Q: The target is an ASCH domain-containing protein from Streptomyces, or possibly one domain of it. Its sequence is: MWPRIDGLRTLDLGVPGELRDRLNALVLAGRKRATAGLLEADYRAEGEEPETVGERLVLVGSDGQRVTEVVVESVDVMPLGSVPWDFARAEGEGDADLAEWRAGHIAYWESVGQAVDDGTAIVCVCFALAPPA

The starting design is a 64-residue minibinder: MQELLNKYADEAWKTLEKEGKLPKLYLLAWYIAITTAKKYVEAGNEDEDEVVEAIVEAILEAEQ

Co-folded model of the target and the binder:
């Protein structure tokens, strides 16, 4: 089970440190509007299910503290080999095409001990910064 | 081991940021940093400055 902040699930991007800080900066700038997670390793192994449309999530910093909140706009579970360019582009991470997005994500998952292939179930979450109160 | 690799990767990224040379593709750059650091640590290298410089060079080379 993931920790909760004020009863909300968290959005934990990358590994804590410089990578997380820079991914969070992309979200705050409005450039990163999506994230990809591993259905089994990131969700089911932790006793969690994919996000739901309208769910608010707390974006967390490298120190574990609240940075901001986002609202989930869409959730789609699909094989890695089926992830469309529209989703990859919404991640806002600078990839020029789908092949570049795939290579970077496969490499990252390997670096955190998660081997993947085209059949691996990916949770594709699109979100927006939460509106002001 | 992983904490040490993450430390070296973070230091290399701080160096790249100070020089205005942050990588375009963050996830790929992170992979390069971790694998480069692991190579040096597994070879018994204890010189942080040497490992960090190797990471910086590997990331910059990949950007060419």
């Amino acid at each position: 089970m993931w920790p909760r902040i004020d009863g909300l699930r968290t959005l934990d991007l990358g590994v804590p440190g410089e990578l997380r800080d820079r991914l969070n900066a992309l979200v705050l700038a409005g450039r990163k509007r999506a994230t990809a997670g591993l259905l089994e390793a990131d969700y089911r192994a932790e006793g969690e299910e994919p996000e739901t449309v309208g769910e608010r999530l707390v974006l967390v910093g490298s120190d574990g503290q609240r940075v901001t909140e986002v609202v989930v706009e869409s959730v789609d579970v699909m094989p890695l080999g089926s992830v469309p360019w529209d989703f990859a582009r919404a991640e806002g991470e600078g990839d020029a095409d789908l092949a570049e997005w795939r290579a970077g994500h496969i490499a990252y998952w390997e670096s955190v001990g998660q081997a993947v292939d085209d059949g691996t179930a990916i949770v594709c979450v699109c979100f927006a910064l939460a509106p002001p109160a | 081991m992983q904490e040490l690799l993450n430390k070296y990767a973070d230091e290399a990224w701080k160096t790249l940021e100070k020089e205005g040379k942050l990588p375009k593709l963050y996830l790929l750059a992170w992979y390069i940093a971790i694998t480069t650091a692991k190579k040096y640590v597994e070879a018994g290298n204890e010189d942080e400055d040497e490992v960090v410089e190797a990471i910086v060079e590997a990331i910059l080379e990949a950007e060419q």

What site does it face?

A: Mostly a helical one. Target E18, L19, R22 and L26 form one side, the stretch from E100 to V112 forms the other, and loops around V15 and G94 border them. The structures and effects discussed here are all computed predictions, with no experiment behind them.

The binder's first helix meets the E18 side through D10, W13, K14 and E17. A loop carries L22, K24 and L25, and the second helix lays Y26, L27, W30, Y31 and I34 across the site. This design is the initial running best.

Q: What does the first step, L25E/L27Y, do?

A: It is predicted to be very harmful. Binder L25 originally rests against target G94, D95 and E100, and binder L27 sits among target L19, H105 and Y108. The variant has no reliable placement. Glutamate may be repelled by the acidic patch and tyrosine may be too bulky, but their effects can't be separated.

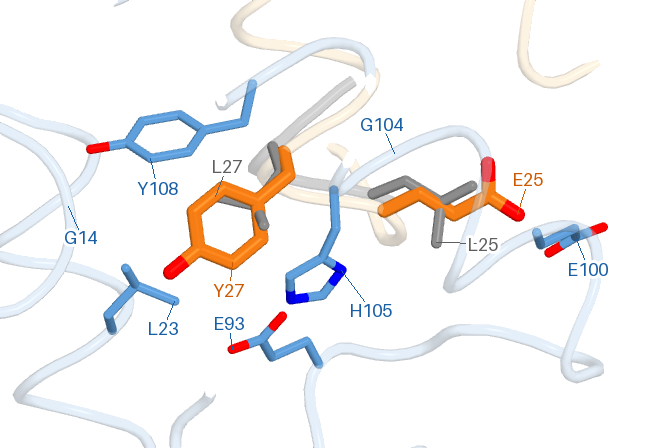
L25E/L27Y, with old side chains gray, new ones orange, and target residues including E93, E100, H105 and Y108 blue. Throughout, dashed lines are the polar contacts of just the one model drawn; some don't hold up in repeat predictions, and the text doesn't count them.

Q: How about L27P/I34V?

A: The pair is computed to be strongly unfavorable, and no dependable complex emerges. Proline can distort a helix and lacks leucine's reach toward target L19 and Y108. Valine shortens the side chain that meets target S111. Either could contribute.

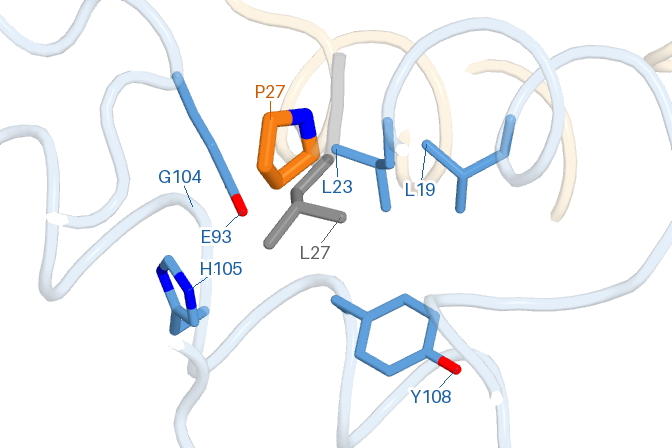
L27P beside target L19, H105 and Y108.

Q: And L27W alone?

A: That design is predicted to bind far worse. With no trustworthy pose, the reason is an inference: tryptophan is hydrophobic too, but its rigid double ring probably doesn't fit the space leucine occupies between target L19, H105 and Y108.

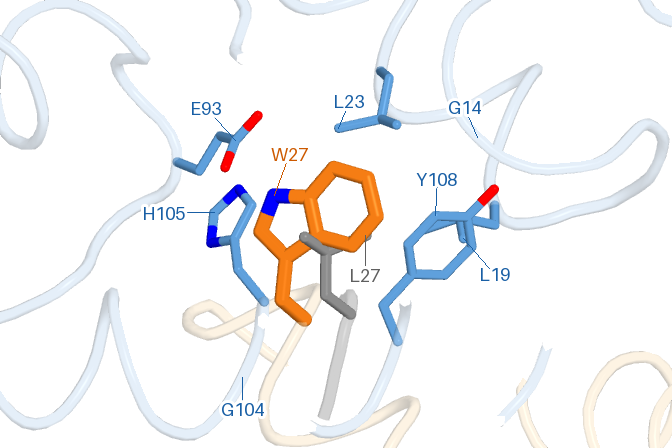
L27W among target L19, L23, H105 and Y108.

Q: What happens with K24H in the binder's loop?

A: It is predicted to be harmful. Lysine lies against target G94 and hydrogen-bonds to its backbone, whereas histidine only grazes target E93, G94 and E100. Binder L27 gains contact with target G104, but apparently that doesn't make up for losing a long, flexible hydrogen-bond donor.

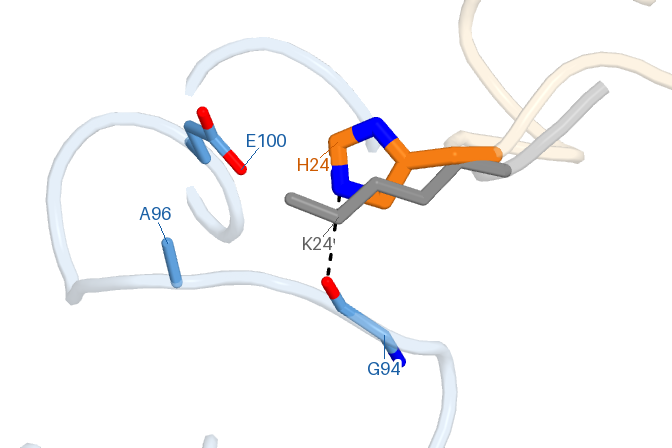
K24H near target G94, A96 and E100.

Q: What about K14Y in the first helix?

A: This replacement is computed to be unfavorable. Lysine leans on target E18, which tyrosine hardly reaches. A flexible, positive side chain plausibly suits that glutamate better than an aromatic ring does, although no salt bridge is modelled between them.

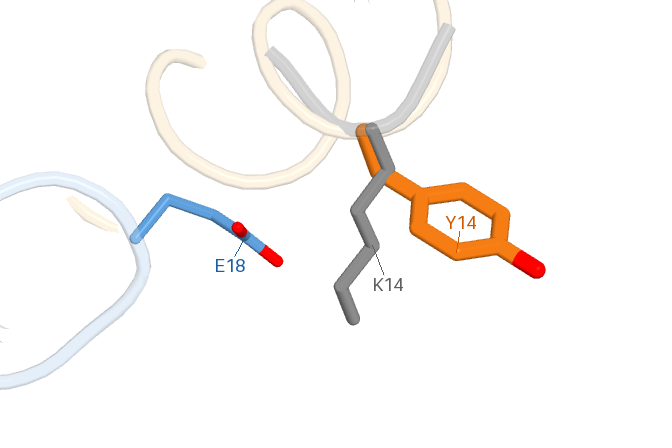
K14Y next to target E18.

Q: How does Y31F/I34N fare?

A: Much worse binding is predicted, with no convincing placement. Binder Y31 normally covers target A107, E110 and S111, and binder I34 also meets S111. The step removes a hydroxyl from the first and makes the second polar, so it is unclear which matters.

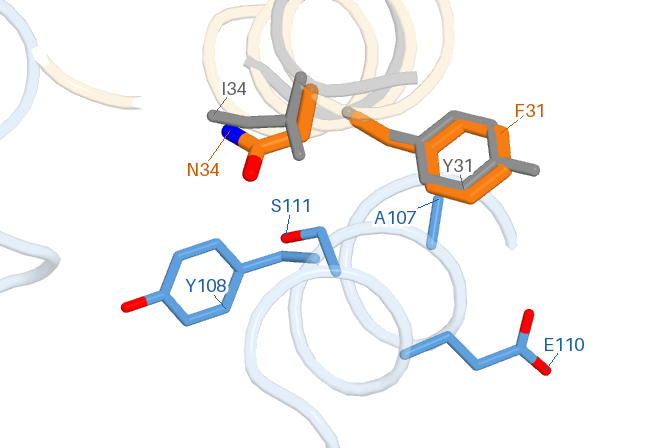
Y31F/I34N facing target A107, Y108, E110 and S111.

Q: What if the replacements are K14Y/L27M?

A: Together they are predicted to be very harmful. The pose is too uncertain to show what becomes of the contacts with target E18, L19, H105 and Y108. K14Y alone costs less, which suggests that methionine adds to the damage.

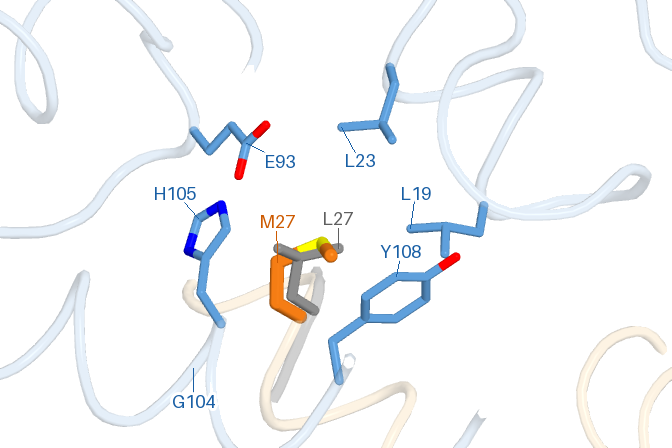
L27M near target L19, H105 and Y108.

Q: And K14E/L22V?

A: This step is computed to be highly unfavorable, leaving no reliable bound arrangement. Glutamate would bring a negative charge to a position that touches target E18. Valine would shorten binder L22, which rests against target R22. Both repulsion and lost packing are plausible.

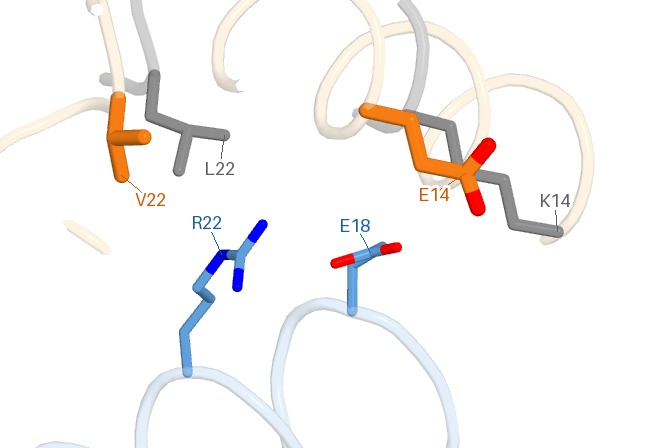
K14E/L22V opposite target E18 and R22.

Q: What comes of L28P/Y31W?

A: It is predicted to be harmless but no improvement, so it isn't kept. Binder L28 only brushes target G104 and A107, while proline settles against G104. Tryptophan retains tyrosine's contacts with target A107, E110 and S111. Proline may be tolerated because it falls near the start of the helix, where its missing backbone hydrogen matters less.

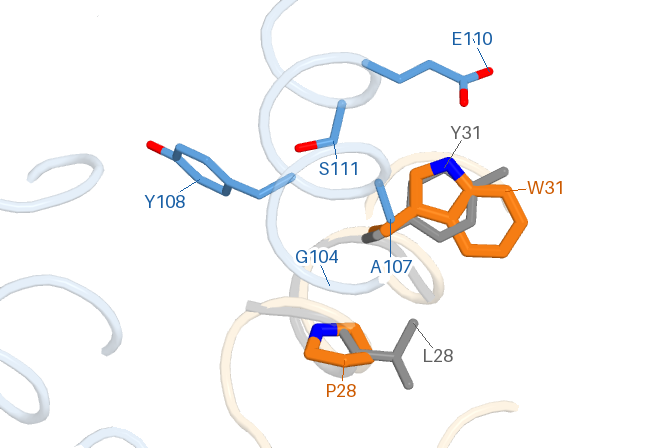
L28P/Y31W along target G104, A107, E110 and S111.

Q: What does L27M do by itself?

A: It is predicted to bind far worse. Methionine keeps target L19 and Y108 and reaches G104, but loses H105. Binder W13 also loses its contact with target L19. Since both methionine and tryptophan fare badly here, the site seems to need leucine's branched shape as well as its hydrophobicity.

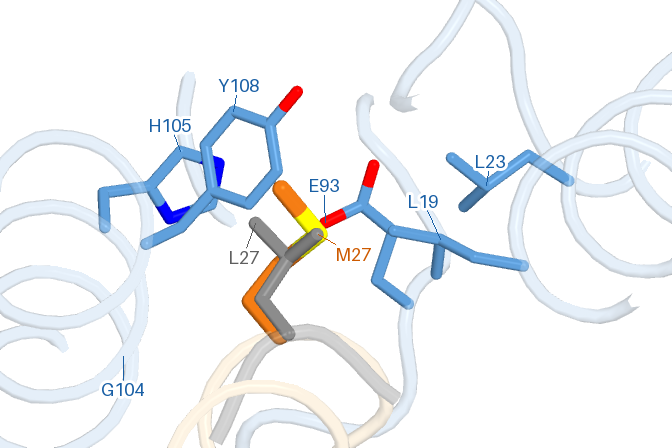
L27M with target L19, G104, H105 and Y108.

Q: How about T35V, further along the second helix?

A: The computed effect is neutral, and the starting design remains the running best. Neither threonine nor the similarly sized valine keeps in touch with the target. Binder D10 picks up a contact with target G17, without evident benefit.

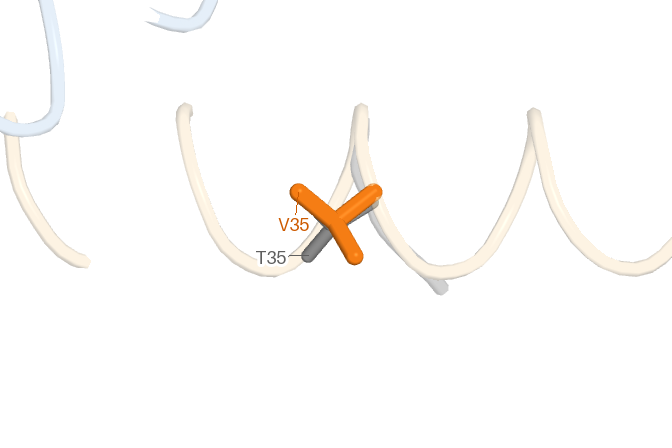
T35V, with no target residue close enough to be drawn.

Q: What is the result of Q2R/L28I?

A: It is predicted to be helpful and becomes the running best. Glutamine only skims target S111, whereas the longer arginine hydrogen-bonds to its backbone. Isoleucine makes firmer contact with target G104, which binder L27 now touches too.

Backbone carbonyls near a helix end are often free to accept hydrogen bonds, and glycine leaves room for close packing. Either replacement could therefore explain the gain.

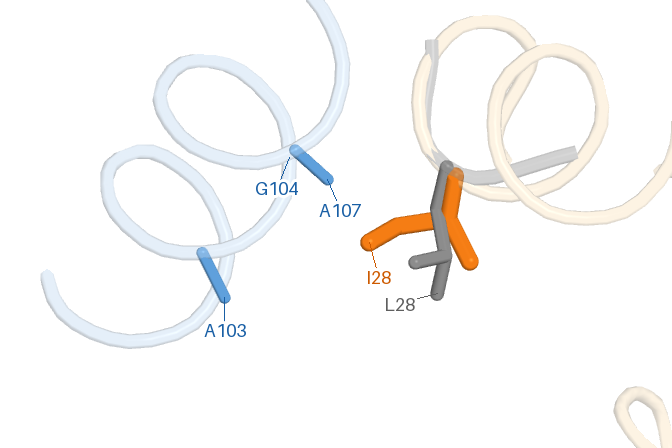
L28I beside target A103, G104 and A107.

Q: Building on that, what does A29G do?

A: It is computed to be favorable and is carried forward with Q2R/L28I. Neither alanine nor glycine makes lasting contact with the target, though binder D10 gains contact with target G17. That same contact appears with the neutral T35V, so the contacts don't really explain this result.

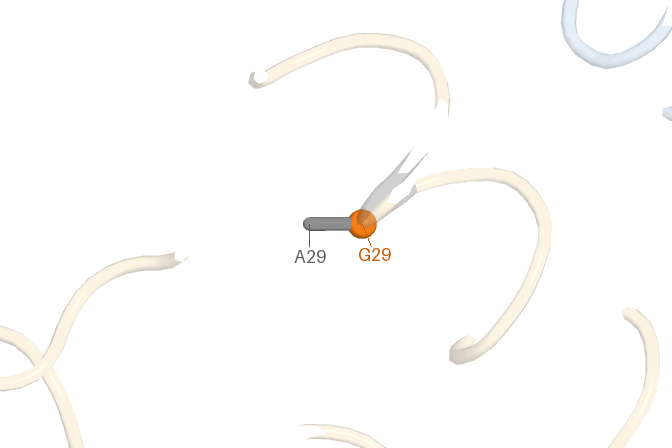
A29G, with no target residue within drawing range.

Q: What about R2L?

A: Binding is predicted to be far worse, and the binder has no well-defined position. In the running best, arginine hydrogen-bonds to the backbone of target S111 and lies against V112. Leucine's side chain could offer packing but no hydrogen bond, which may be the problem.

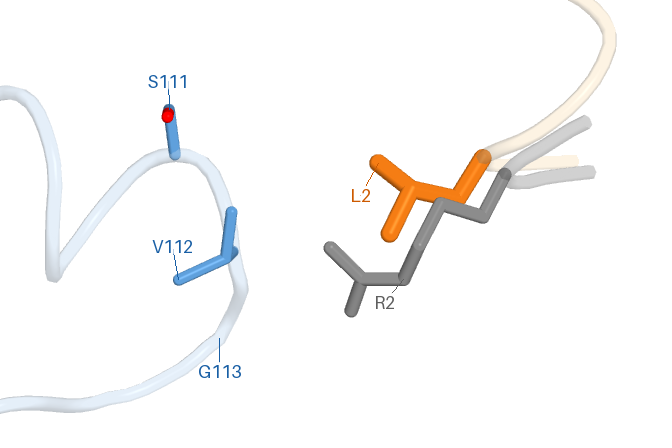
R2L near target S111, V112 and G113.

Q: And R2Y?

A: That is also predicted to be very harmful, again without a dependable pose. Tyrosine can donate a hydrogen bond, so having a donor seems insufficient. Arginine's flexibility, reach or charge may be what suits the helix end at target S111 and V112.

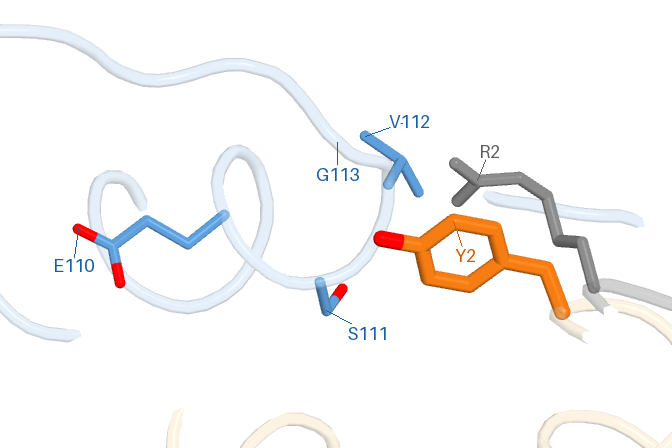
R2Y near target E110, S111, V112 and G113.

Q: How does Y26T/Y31N compare with the running best?

A: It is computed to be strongly unfavorable. Binder Y26 lies against target R22 and L26, and binder Y31 against target A107 and E110. Threonine instead hydrogen-bonds to the backbone of target E93, while asparagine bonds to the backbone of target G104 and Y108 and touches A107 and Y108.

Elsewhere, binder R2 loses its bond to target S111, and binder D10 and W13 lose target G17 and L19, respectively. The smaller side chains may let the binder shift, with the new hydrogen bonds failing to repay the lost packing.

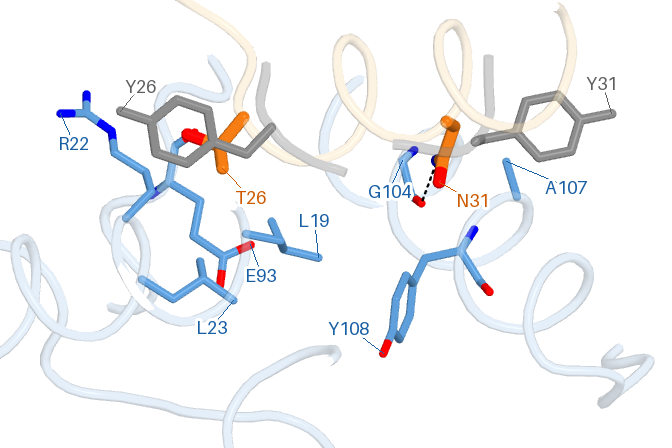
Y26T/Y31N with target R22, E93, G104, A107 and Y108.

Q: What does D10N do?

A: This design is predicted to bind better and becomes the running best. Asparagine preserves aspartate's contact with target E18 and the hydrogen bond to its backbone. The contact with target G17 goes, as does binder R2's bond to target S111. The likely benefit is electrostatic, since a negative charge disappears from beside a target glutamate with little change in shape.

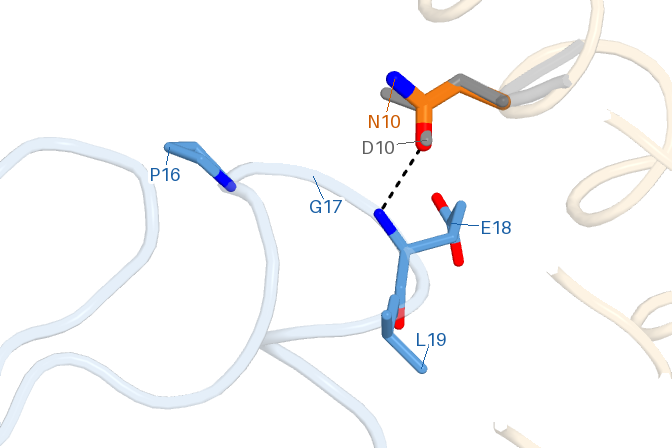
D10N against target P16, G17, E18 and L19.

Q: What about L25R in the loop?

A: It is predicted to be very harmful. Leucine fits against target G94, D95 and E100, but arginine makes only glancing contact with those residues and E93. Binder I28 gains target A103 without rescuing the design. Although the patch is acidic, compact packing appears to be worth more here than an opposite charge.

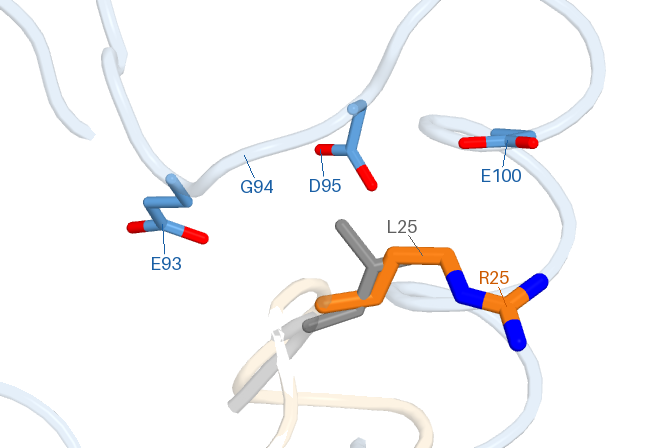
L25R beside target E93, G94, D95 and E100.

Q: And Y31R?

A: The replacement is computed to be highly unfavorable. Tyrosine in the running best rests on target A107. Arginine keeps that contact, adds target S111 and forms a salt bridge with E110, while binder I28 gains target A103.

Across the site, however, binder W13 loses target L19 and R22, and binder E17 loses its salt bridge to target R22. The local gain may come from tilting the binder away from that side.

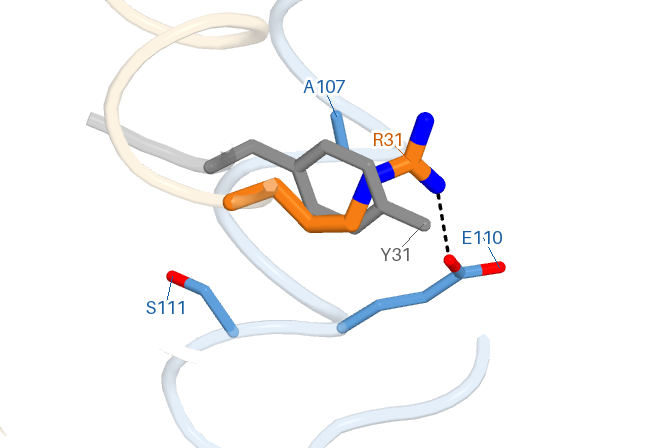
Y31R facing target A107, E110 and S111.

Q: Which design is best overall?

A: The one carrying Q2R/D10N/L28I/A29G. It is predicted to bind far better than the start, and its interface is modelled with confidence. Its sequence is: MRELLNKYANEAWKTLEKEGKLPKLYLIGWYIAITTAKKYVEAGNEDEDEVVEAIVEAILEAEQ

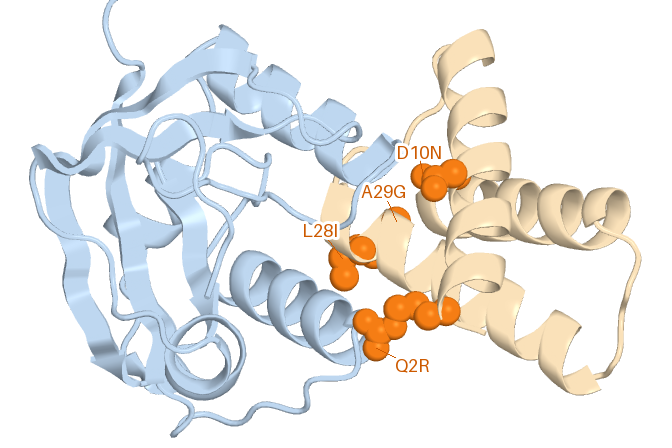
The whole final complex, with the target pale blue, the binder pale orange and the Q2R/D10N/L28I/A29G positions as orange spheres.

Q: So what does this target want from a binder?

A: The predictions favor a closely fitted hydrophobic center. Binder L27 sits among target L19, G104, H105 and Y108, where neither methionine nor tryptophan can stand in for it. Binder L25 covers target G94, D95 and E100, and binder I28 lies against target G104.

Aromatic side chains surround that center. Binder W13 meets target E18, L19 and R22, binder Y26 meets target R22 and L26, and binder W30 meets target V15, L19 and Y108, though no step isolates their contributions. Binder position 31 appears to suit tyrosine or tryptophan over target A107.

At the edges, the predictions favor arginine at binder position 2, which ends up hydrogen-bonded to the backbone of target V112. Beside target E18, they favor neutral asparagine at binder position 10 and lysine at 14, with binder E17 retaining its salt bridge to target R22. Lysine is preferred to histidine at binder position 24, although it has no steady contact in the final complex, and glycine is favored at 29 for unclear reasons.

They argue against reshaping binder L27, charging position 25, or putting leucine or tyrosine at position 2. They also disfavor adding a hydrogen bond or salt bridge on one side of the site at the expense of contacts on the other, especially binder W13's contact with target L19.